Designing a nanobody against tetracenomycin F2 cyclase

The target was tetracenomycin F2 cyclase: MSRLLVVSRIVPGAQGRVAQIFAESDATELPRLTGVRHRSLYYLHDLCVHLMETVAVDPDAAAEVRDNPLYQQVNERLSAHTSPYLPTWRSPRDAVAGCFYSWDAAELPVPRRIC

The starting binder was this nanobody, numbered sequentially rather than by an antibody scheme: EVQLVESGGGVVQPGGSLRLSCAASGFTFSNYWMYWYRQAAGIERELIASIWPDGSTYYVDSVKGRFTISRDNSENTMYLQMNSLRAEDTGLYYCARPSWFDFGLVILDDGDSLYWGQGTLVTVSS

Predicted complex (target, then binder):
Amino acid sequence: MSRLLVVSRIVPGAQGRVAQIFAESDATELPRLTGVRHRSLYYLHDLCVHLMETVAVDPDAAAEVRDNPLYQQVNERLSAHTSPYLPTWRSPRDAVAGCFYSWDAAELPVPRRIC
Amino acid sequence: EVQLVESGGGVVQPGGSLRLSCAASGFTFSNYWMYWYRQAAGIERELIASIWPDGSTYYVDSVKGRFTISRDNSENTMYLQMNSLRAEDTGLYYCARPSWFDFGLVILDDGDSLYWGQGTLVTVSS
Repeated sequence: MSRLLVVSRIVPGAQGRVAQIFAESDATELPRLTGVRHRSLYYLHDLCVHLMETVAVDPDAAAEVRDNPLYQQVNERLSAHTSPYLPTWRSPRDAVAGCFYSWDAAELPVPRRIC
Repeated sequence: EVQLVESGGGVVQPGGSLRLSCAASGFTFSNYWMYWYRQAAGIERELIASIWPDGSTYYVDSVKGRFTISRDNSENTMYLQMNSLRAEDTGLYYCARPSWFDFGLVILDDGDSLYWGQGTLVTVSS
């Protein structure tokens, strides 16, 4: 299981709409096709932080997701509410936060609640 | 189909000015971050300016104070006003738009995720 943190800008007040877009998308086959097992979104003003926990998927199948109509629809709907954080963004990797410290307790805390 | 068409390039003397336009179609222009890039012969394309949907801007140091990026969302057009042009500004100028705002996938792609125009040539020479 890998952890991924994506940082972007969000239009102030669009949190509910973005949550709706993901709630609908997560009810489709997209999470399975992309290996996403957990998704949570956080904001601070116009900053949006998107936490995902993922499992490995077939690289060829993952590469085809970009052309999948479900994926394209999610990105088009999100374009009204979000934008890249870095002015130099030219690929999704430019939005990925670097993890520079990690620690785990000996056992997991109580199960995490959805926001 | 996303289309970006640049215009306004030409030949100008050092110290001169040009105004480039990028006509956009096939997408909701007002939702998207837009870029100007340039490419000198034998060199990779370089970012020179960015503009967010809300009109905020970014410039690389080599063009700050000389170039101004702007947009008119009602006309689906982005502009680049270039003043105090220098020989090193010579090149093909491209407008570009992100191909996606992937917010939900693990992306390990090293390639560009931009849509590109065909370019307009700017030549600064005496």

All structures and binding effects described here were predicted, and none were measured.

The first candidate carried Y58→N + D109→Q. Binder Y58, in CDR2, had rested against target P87 and T88, while D109, in CDR3, had formed a salt bridge with target R66. Given these mutations, the binder was predicted to bind far worse. No reliable pose emerged, so the loss of an aromatic ring and the loss of a charge were both only suspects. The starting design remained the incumbent, the best design so far.

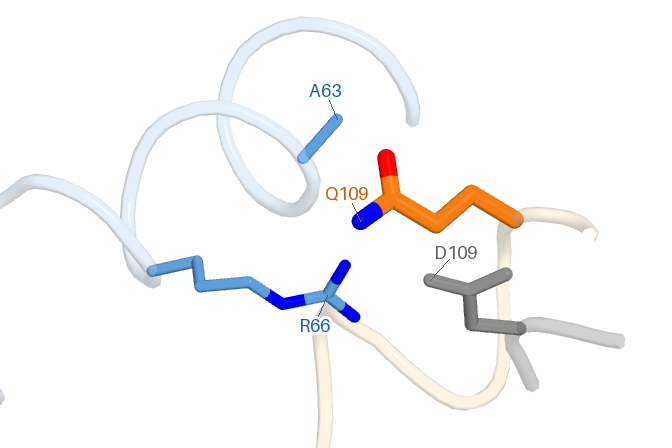
D109→Q near target A63 and R66, with the variant laid onto the earlier pose, the old side chain gray, the new one orange and target residues blue. These views use one predicted model apiece and draw its polar contacts as dashes; the text counts only contacts that most of the models share.

Next came N31→H + W52→E. In CDR1, N31 had touched target S79 and A80. In CDR2, W52 had lain against target R9 and P87 and hydrogen-bonded to the P84 backbone. Relative to the incumbent, predicted binding was worse. H31 kept both contacts and added a hydrogen bond to target S79, while E52 retained only R9, now through a salt bridge. That charge pair may have been poor compensation for a broad ring, although the mutations were not separated.

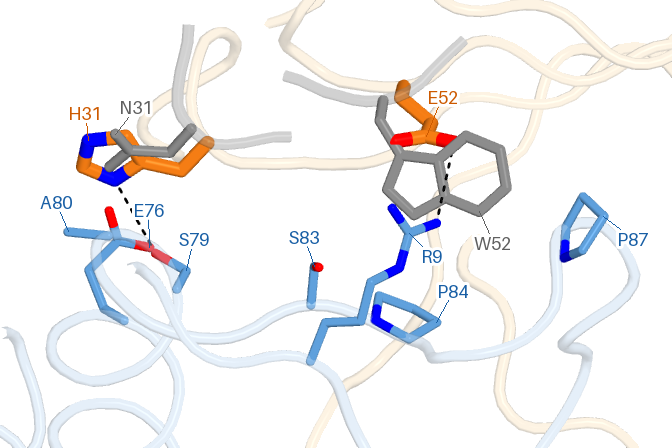
N31→H + W52→E with target R9, S79, A80, P84 and P87.

V106→L lengthened a CDR3 side chain that had touched target L4. The variant brought no predicted gain or loss and was set aside. L106 leaned on target R66 instead, apparently trading one contact for another of similar worth.

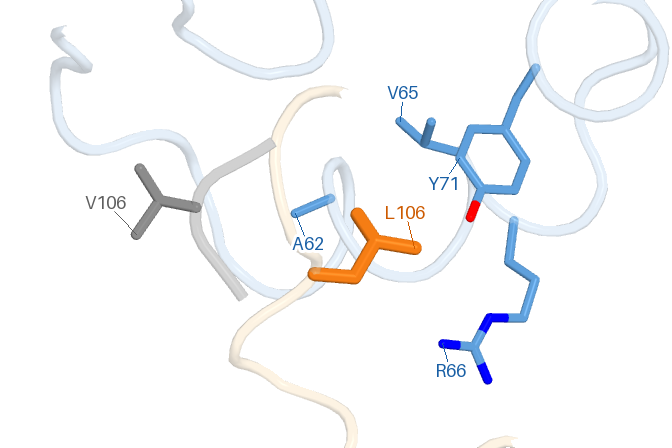
V106→L near target V65, R66 and Y71, with the old binder laid onto the new pose.

In S50→M + W100→F, the CDR2 serine had hydrogen-bonded to the backbone of target P87, and the CDR3 tryptophan had contacted target Y71 and P92. Introducing the pair decreased predicted affinity. F100 kept those contacts and added target R66 and N75, while M50 lay against target P84 and P87 without the hydrogen bond. Losing the serine hydroxyl was one plausible cost.

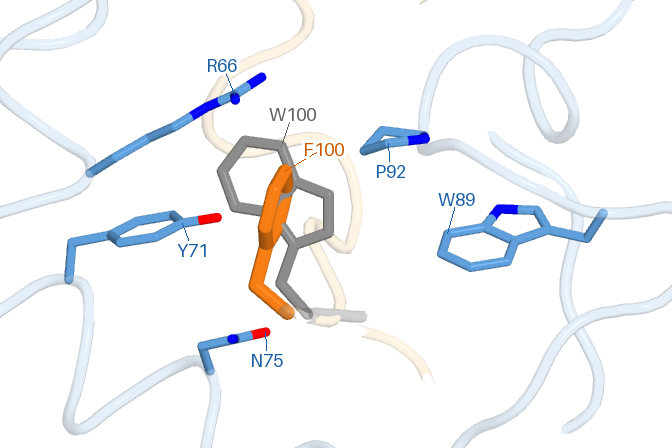
W100→F among target R66, Y71, N75 and P92.

P98→S + G104→A altered two CDR3 residues. P98 had sat against target W89, and the backbone of G104 had hydrogen-bonded to target R39. Together these mutations strongly disfavored modelled binding, and the complex could not be placed with confidence. Proline restricts a backbone and glycine frees it, so either replacement might have disturbed the loop's shape.

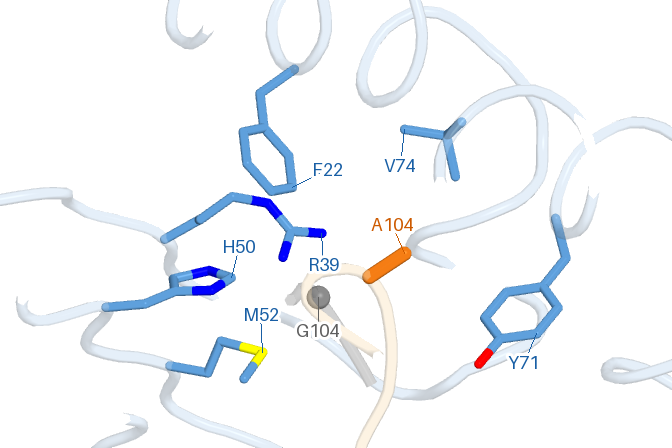
G104→A with target F22, R39, H50 and M52.

S50→M + S113→M again replaced the serine bonded to target P87, along with a CDR3 serine that had touched target W89 and S91 and made a backbone-to-backbone hydrogen bond with R90. The prediction flagged a large affinity loss. There was no dependable pose to explain it, although methionine may have been too bulky for one or both sites.

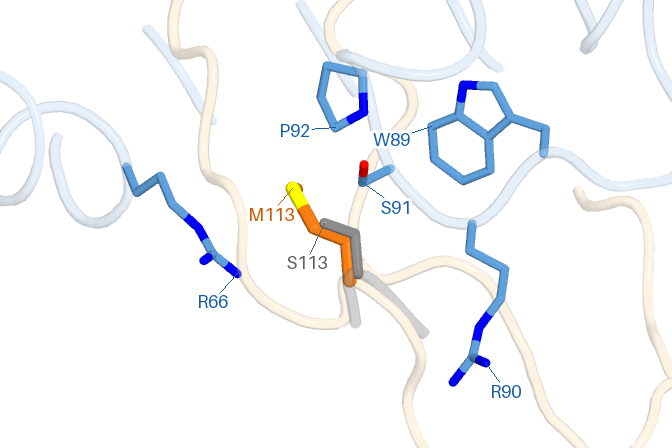
S113→M beside target W89, R90 and S91.

W100→Y changed only the CDR3 ring that had met target Y71 and P92. With this mutation, the binder was expected to bind about as before, and the incumbent stayed. Y100 preserved both contacts and hydrogen-bonded to target R66, while binder V106 lost target L4. A smaller aromatic residue seemed adequate here, but its added hydrogen bond brought no net benefit.

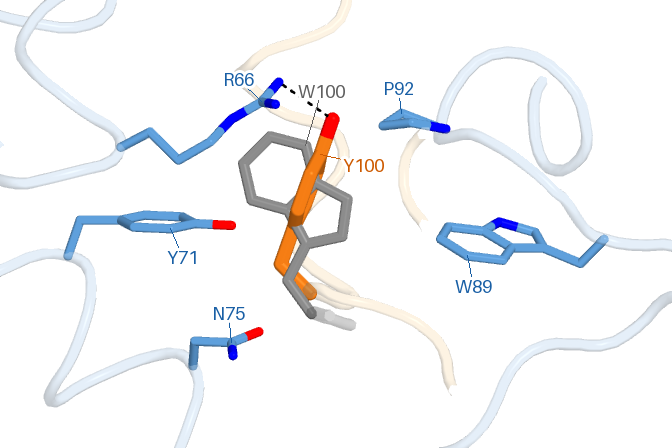
W100→Y with target R66, Y71 and P92.

P98→T + L105→R replaced the proline beside target W89 and a CDR3 leucine nestled against target T34, V65 and Y71. Compared with the incumbent, this candidate was predicted to bind worse. T98 still touched target W89, but R105 gave up the leucine's contacts and approached target R66. Repulsion between positive charges and lost hydrophobic packing were likely contributors, though a cost from removing proline could not be excluded.

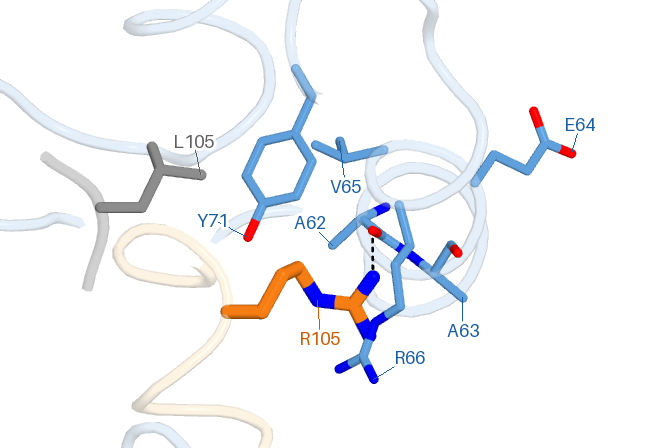
L105→R near target V65, R66 and Y71, with the old binder laid onto the new pose.

D102→L + I107→Y involved two loosely engaged CDR3 residues. D102 had grazed target V6, Y71 and N75, and I107 had grazed target R66 and R93. The variant was about even in predicted binding and was not kept. L102 reached target L78, while Y107 met target V57 and A62 and hydrogen-bonded to the T34 backbone. These richer contacts did not explain the flat result.

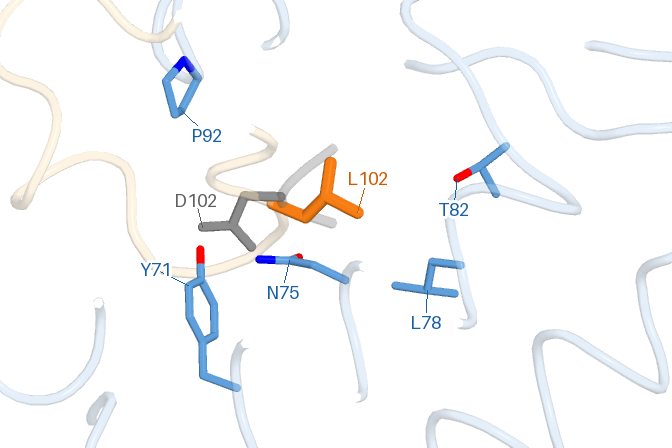
D102→L with target Y71, N75, L78 and T82.

W52→Y + D102→H replaced the tryptophan at target R9, P84 and P87, together with the same lightly engaged aspartate. Introducing them increased predicted affinity, and this candidate became the incumbent. Y52 lay against target R9, S83, P84 and P87 and hydrogen-bonded to the backbones of P84 and Y85. H102 touched target L78 and hydrogen-bonded to T82. Both rings combined packing with polar bonding, which probably suited these partly polar surfaces, but neither could be credited alone.

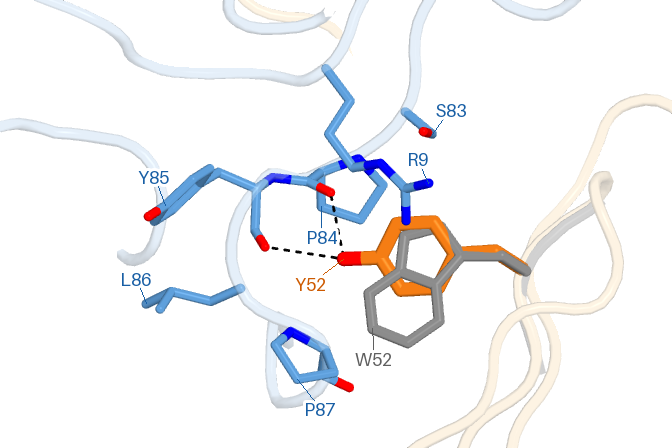
W52→Y with target R9, S83, P84, Y85 and P87.

G104→D + I107→D put two negative charges into CDR3. In the new incumbent, G104 had only brushed target R39, H50 and M52, and I107 had brushed target T34 and A62. The pair favored modelled binding and was carried forward. Yet D104 merely skimmed target Y71, and D107 had no steady partner. Elsewhere, binder W33 and Y52 gained hydrogen bonds to the target's P84 backbone and S83, respectively, while binder Y32 lost its bond to target E76. Direct contacts did not explain the gain; broad attraction to the site's arginines or a shift in pose might have contributed.

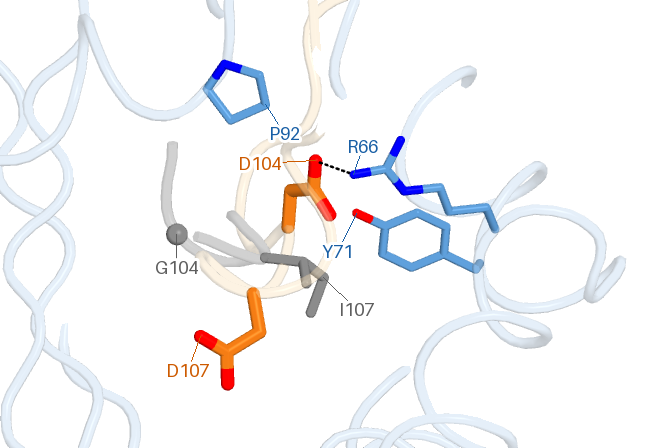
G104→D + I107→D with target R66, Y71 and P92, the old binder laid onto the new pose.

D109→I replaced a CDR3 aspartate that by then formed a salt bridge with target R93. It was flagged for a predicted affinity loss. I109 settled against target P92, and the newly gained hydrogen bonds of binder W33 and Y52 disappeared as others formed. This single mutation suggested that a negative charge near the target's arginines was worth more than a hydrophobic contact.

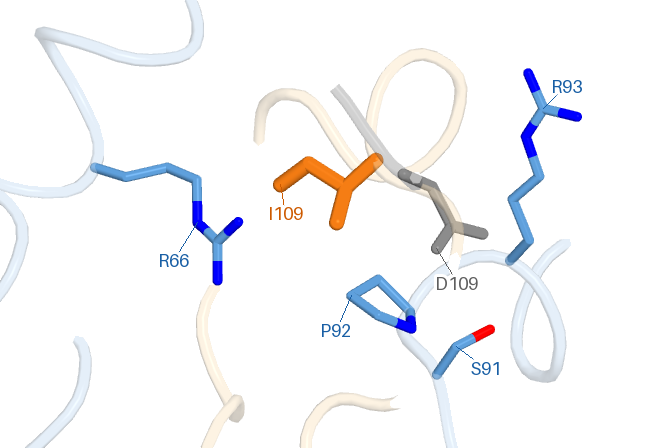
D109→I near target R66, P92 and R93.

In V106→L + L108→F, both CDR3 residues had made only glancing contacts, V106 with target L4, R93 and V96, and L108 with target A62. Given the larger side chains, the binder was expected to bind much the same, so the incumbent stood. L106 found no lasting partner and F108 only grazed target R66, suggesting that little of the added surface was buried.

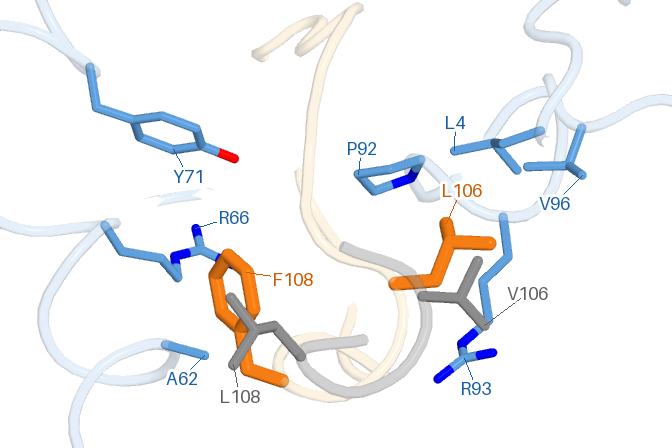
V106→L + L108→F with target L4, A62, R66, R93 and V96.

Y52→R + D104→G replaced the tyrosine that had touched target R9 and bonded to S83, and reverted the aspartate at the edge of target Y71. Relative to the incumbent, predicted binding was far worse. R52 placed its positive charge against target R9, G104 scarcely reached target L4 and M52, and binder F103 lost target H50. Repulsion was a likely factor, possibly compounded by losing the ring at 52 and the acid at 104.

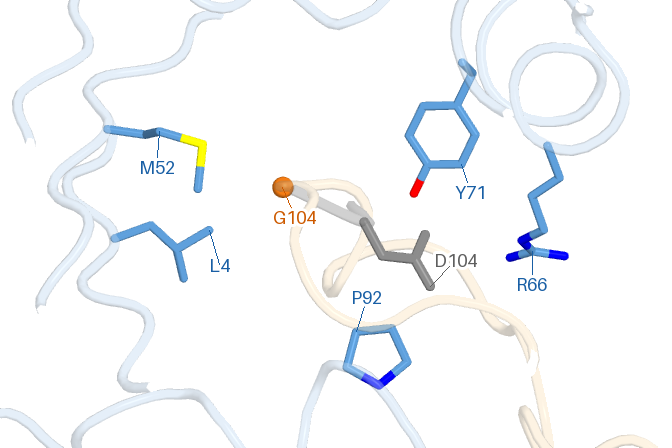
D104→G with target L4, M52 and Y71.

D104→N + D112→G removed two CDR3 charges. D104 had skimmed target Y71, and D112 had formed a salt bridge with target R90. The variant was dropped as a weaker predicted binder. N104 touched target T34, but G112 held no steady contact, and neighboring binder S113 lost its backbone hydrogen bond to target R90. A looser hold on R90 offered a reasonable explanation, though the charge at 104 may also have mattered.

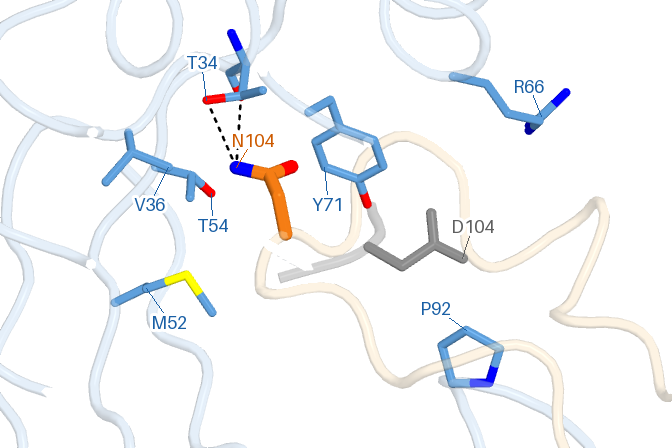
D104→N with target T34, V36, M52 and Y71.

L105→I + V106→L reshaped adjacent CDR3 residues. L105 had lightly touched target T34 and A62, as V106 had target L4, R93 and V96. Introducing the pair left predicted affinity essentially unchanged, and it was not adopted. I105 now met target L4, while L106 met target T34, A62 and V65. The neighbors had roughly exchanged partners, which perhaps preserved a similar hydrophobic fit.

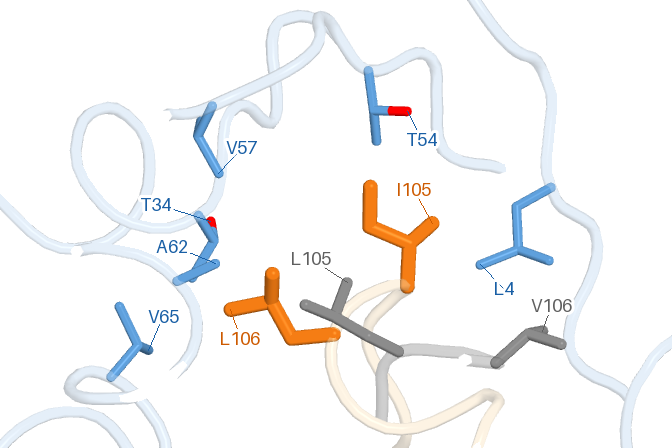
L105→I + V106→L with target L4, T34, A62 and V65, the old binder laid onto the new pose.

W33→I replaced a CDR1 tryptophan that had contacted target R9, P84 and P87 and hydrogen-bonded to the P84 backbone. This mutation favored computed binding, and the candidate became the incumbent. I33 still touched both prolines. Binder Y52 exchanged its hydrogen bond to target S83 for packing there and regained its bonds to the P84 and Y85 backbones. The smaller side chain may have given the tyrosine room to settle.

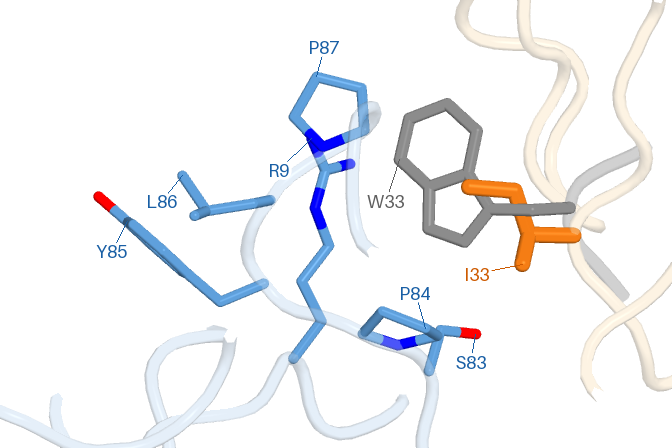
W33→I with target R9, S83, P84, Y85 and P87.

The best design overall carried W33→I + W52→Y + D102→H + G104→D + I107→D. It had a confidently modelled interface and was predicted to bind far better than the starting nanobody.

Its sequence was: EVQLVESGGGVVQPGGSLRLSCAASGFTFSNYIMYWYRQAAGIERELIASIYPDGSTYYVDSVKGRFTISRDNSENTMYLQMNSLRAEDTGLYYCARPSWFHFDLVDLDDGDSLYWGQGTLVTVSS

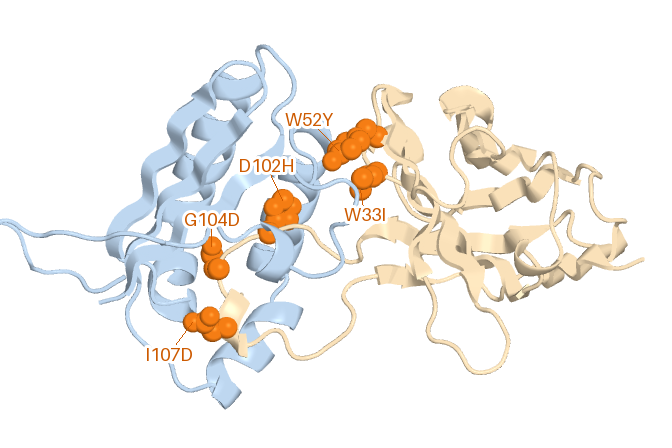
The whole final complex, with the target pale blue, the binder pale orange and the side chains that differ from the start as orange spheres.

The predictions favored a binder that followed the target's S83 to R93 loop closely. Isoleucine at binder position 33 covered the target's P84 and P87, and tyrosine at 52 supplied both a ring and hydrogen bonds to the target backbone. Binder Y35, S50 and S113 made further bonds to that backbone, while Y58, P98 and L114 provided packing.

In CDR3, the favored design combined rings with acids. Binder F101 contacted target W89, H102 met target N75 and L78, and F103 occupied a largely hydrophobic patch around target V6, F22, M52 and L78. Aspartates at 104, 109 and 112 faced target R39, R93 and R90, respectively, with D104 and D112 forming salt bridges in the final model. Of these acids, only D109 was tested alone.

Tyrosine at 100 and hydrophobic exchanges at 105, 106 and 108 offered little. Mostly on the evidence of paired mutations, the predictions argued against placing positive charge beside target R9 or R66, giving up the ring at binder position 52, swapping the serines at 50 and 113 for methionine, replacing P98, or removing the acids that faced the target's arginines.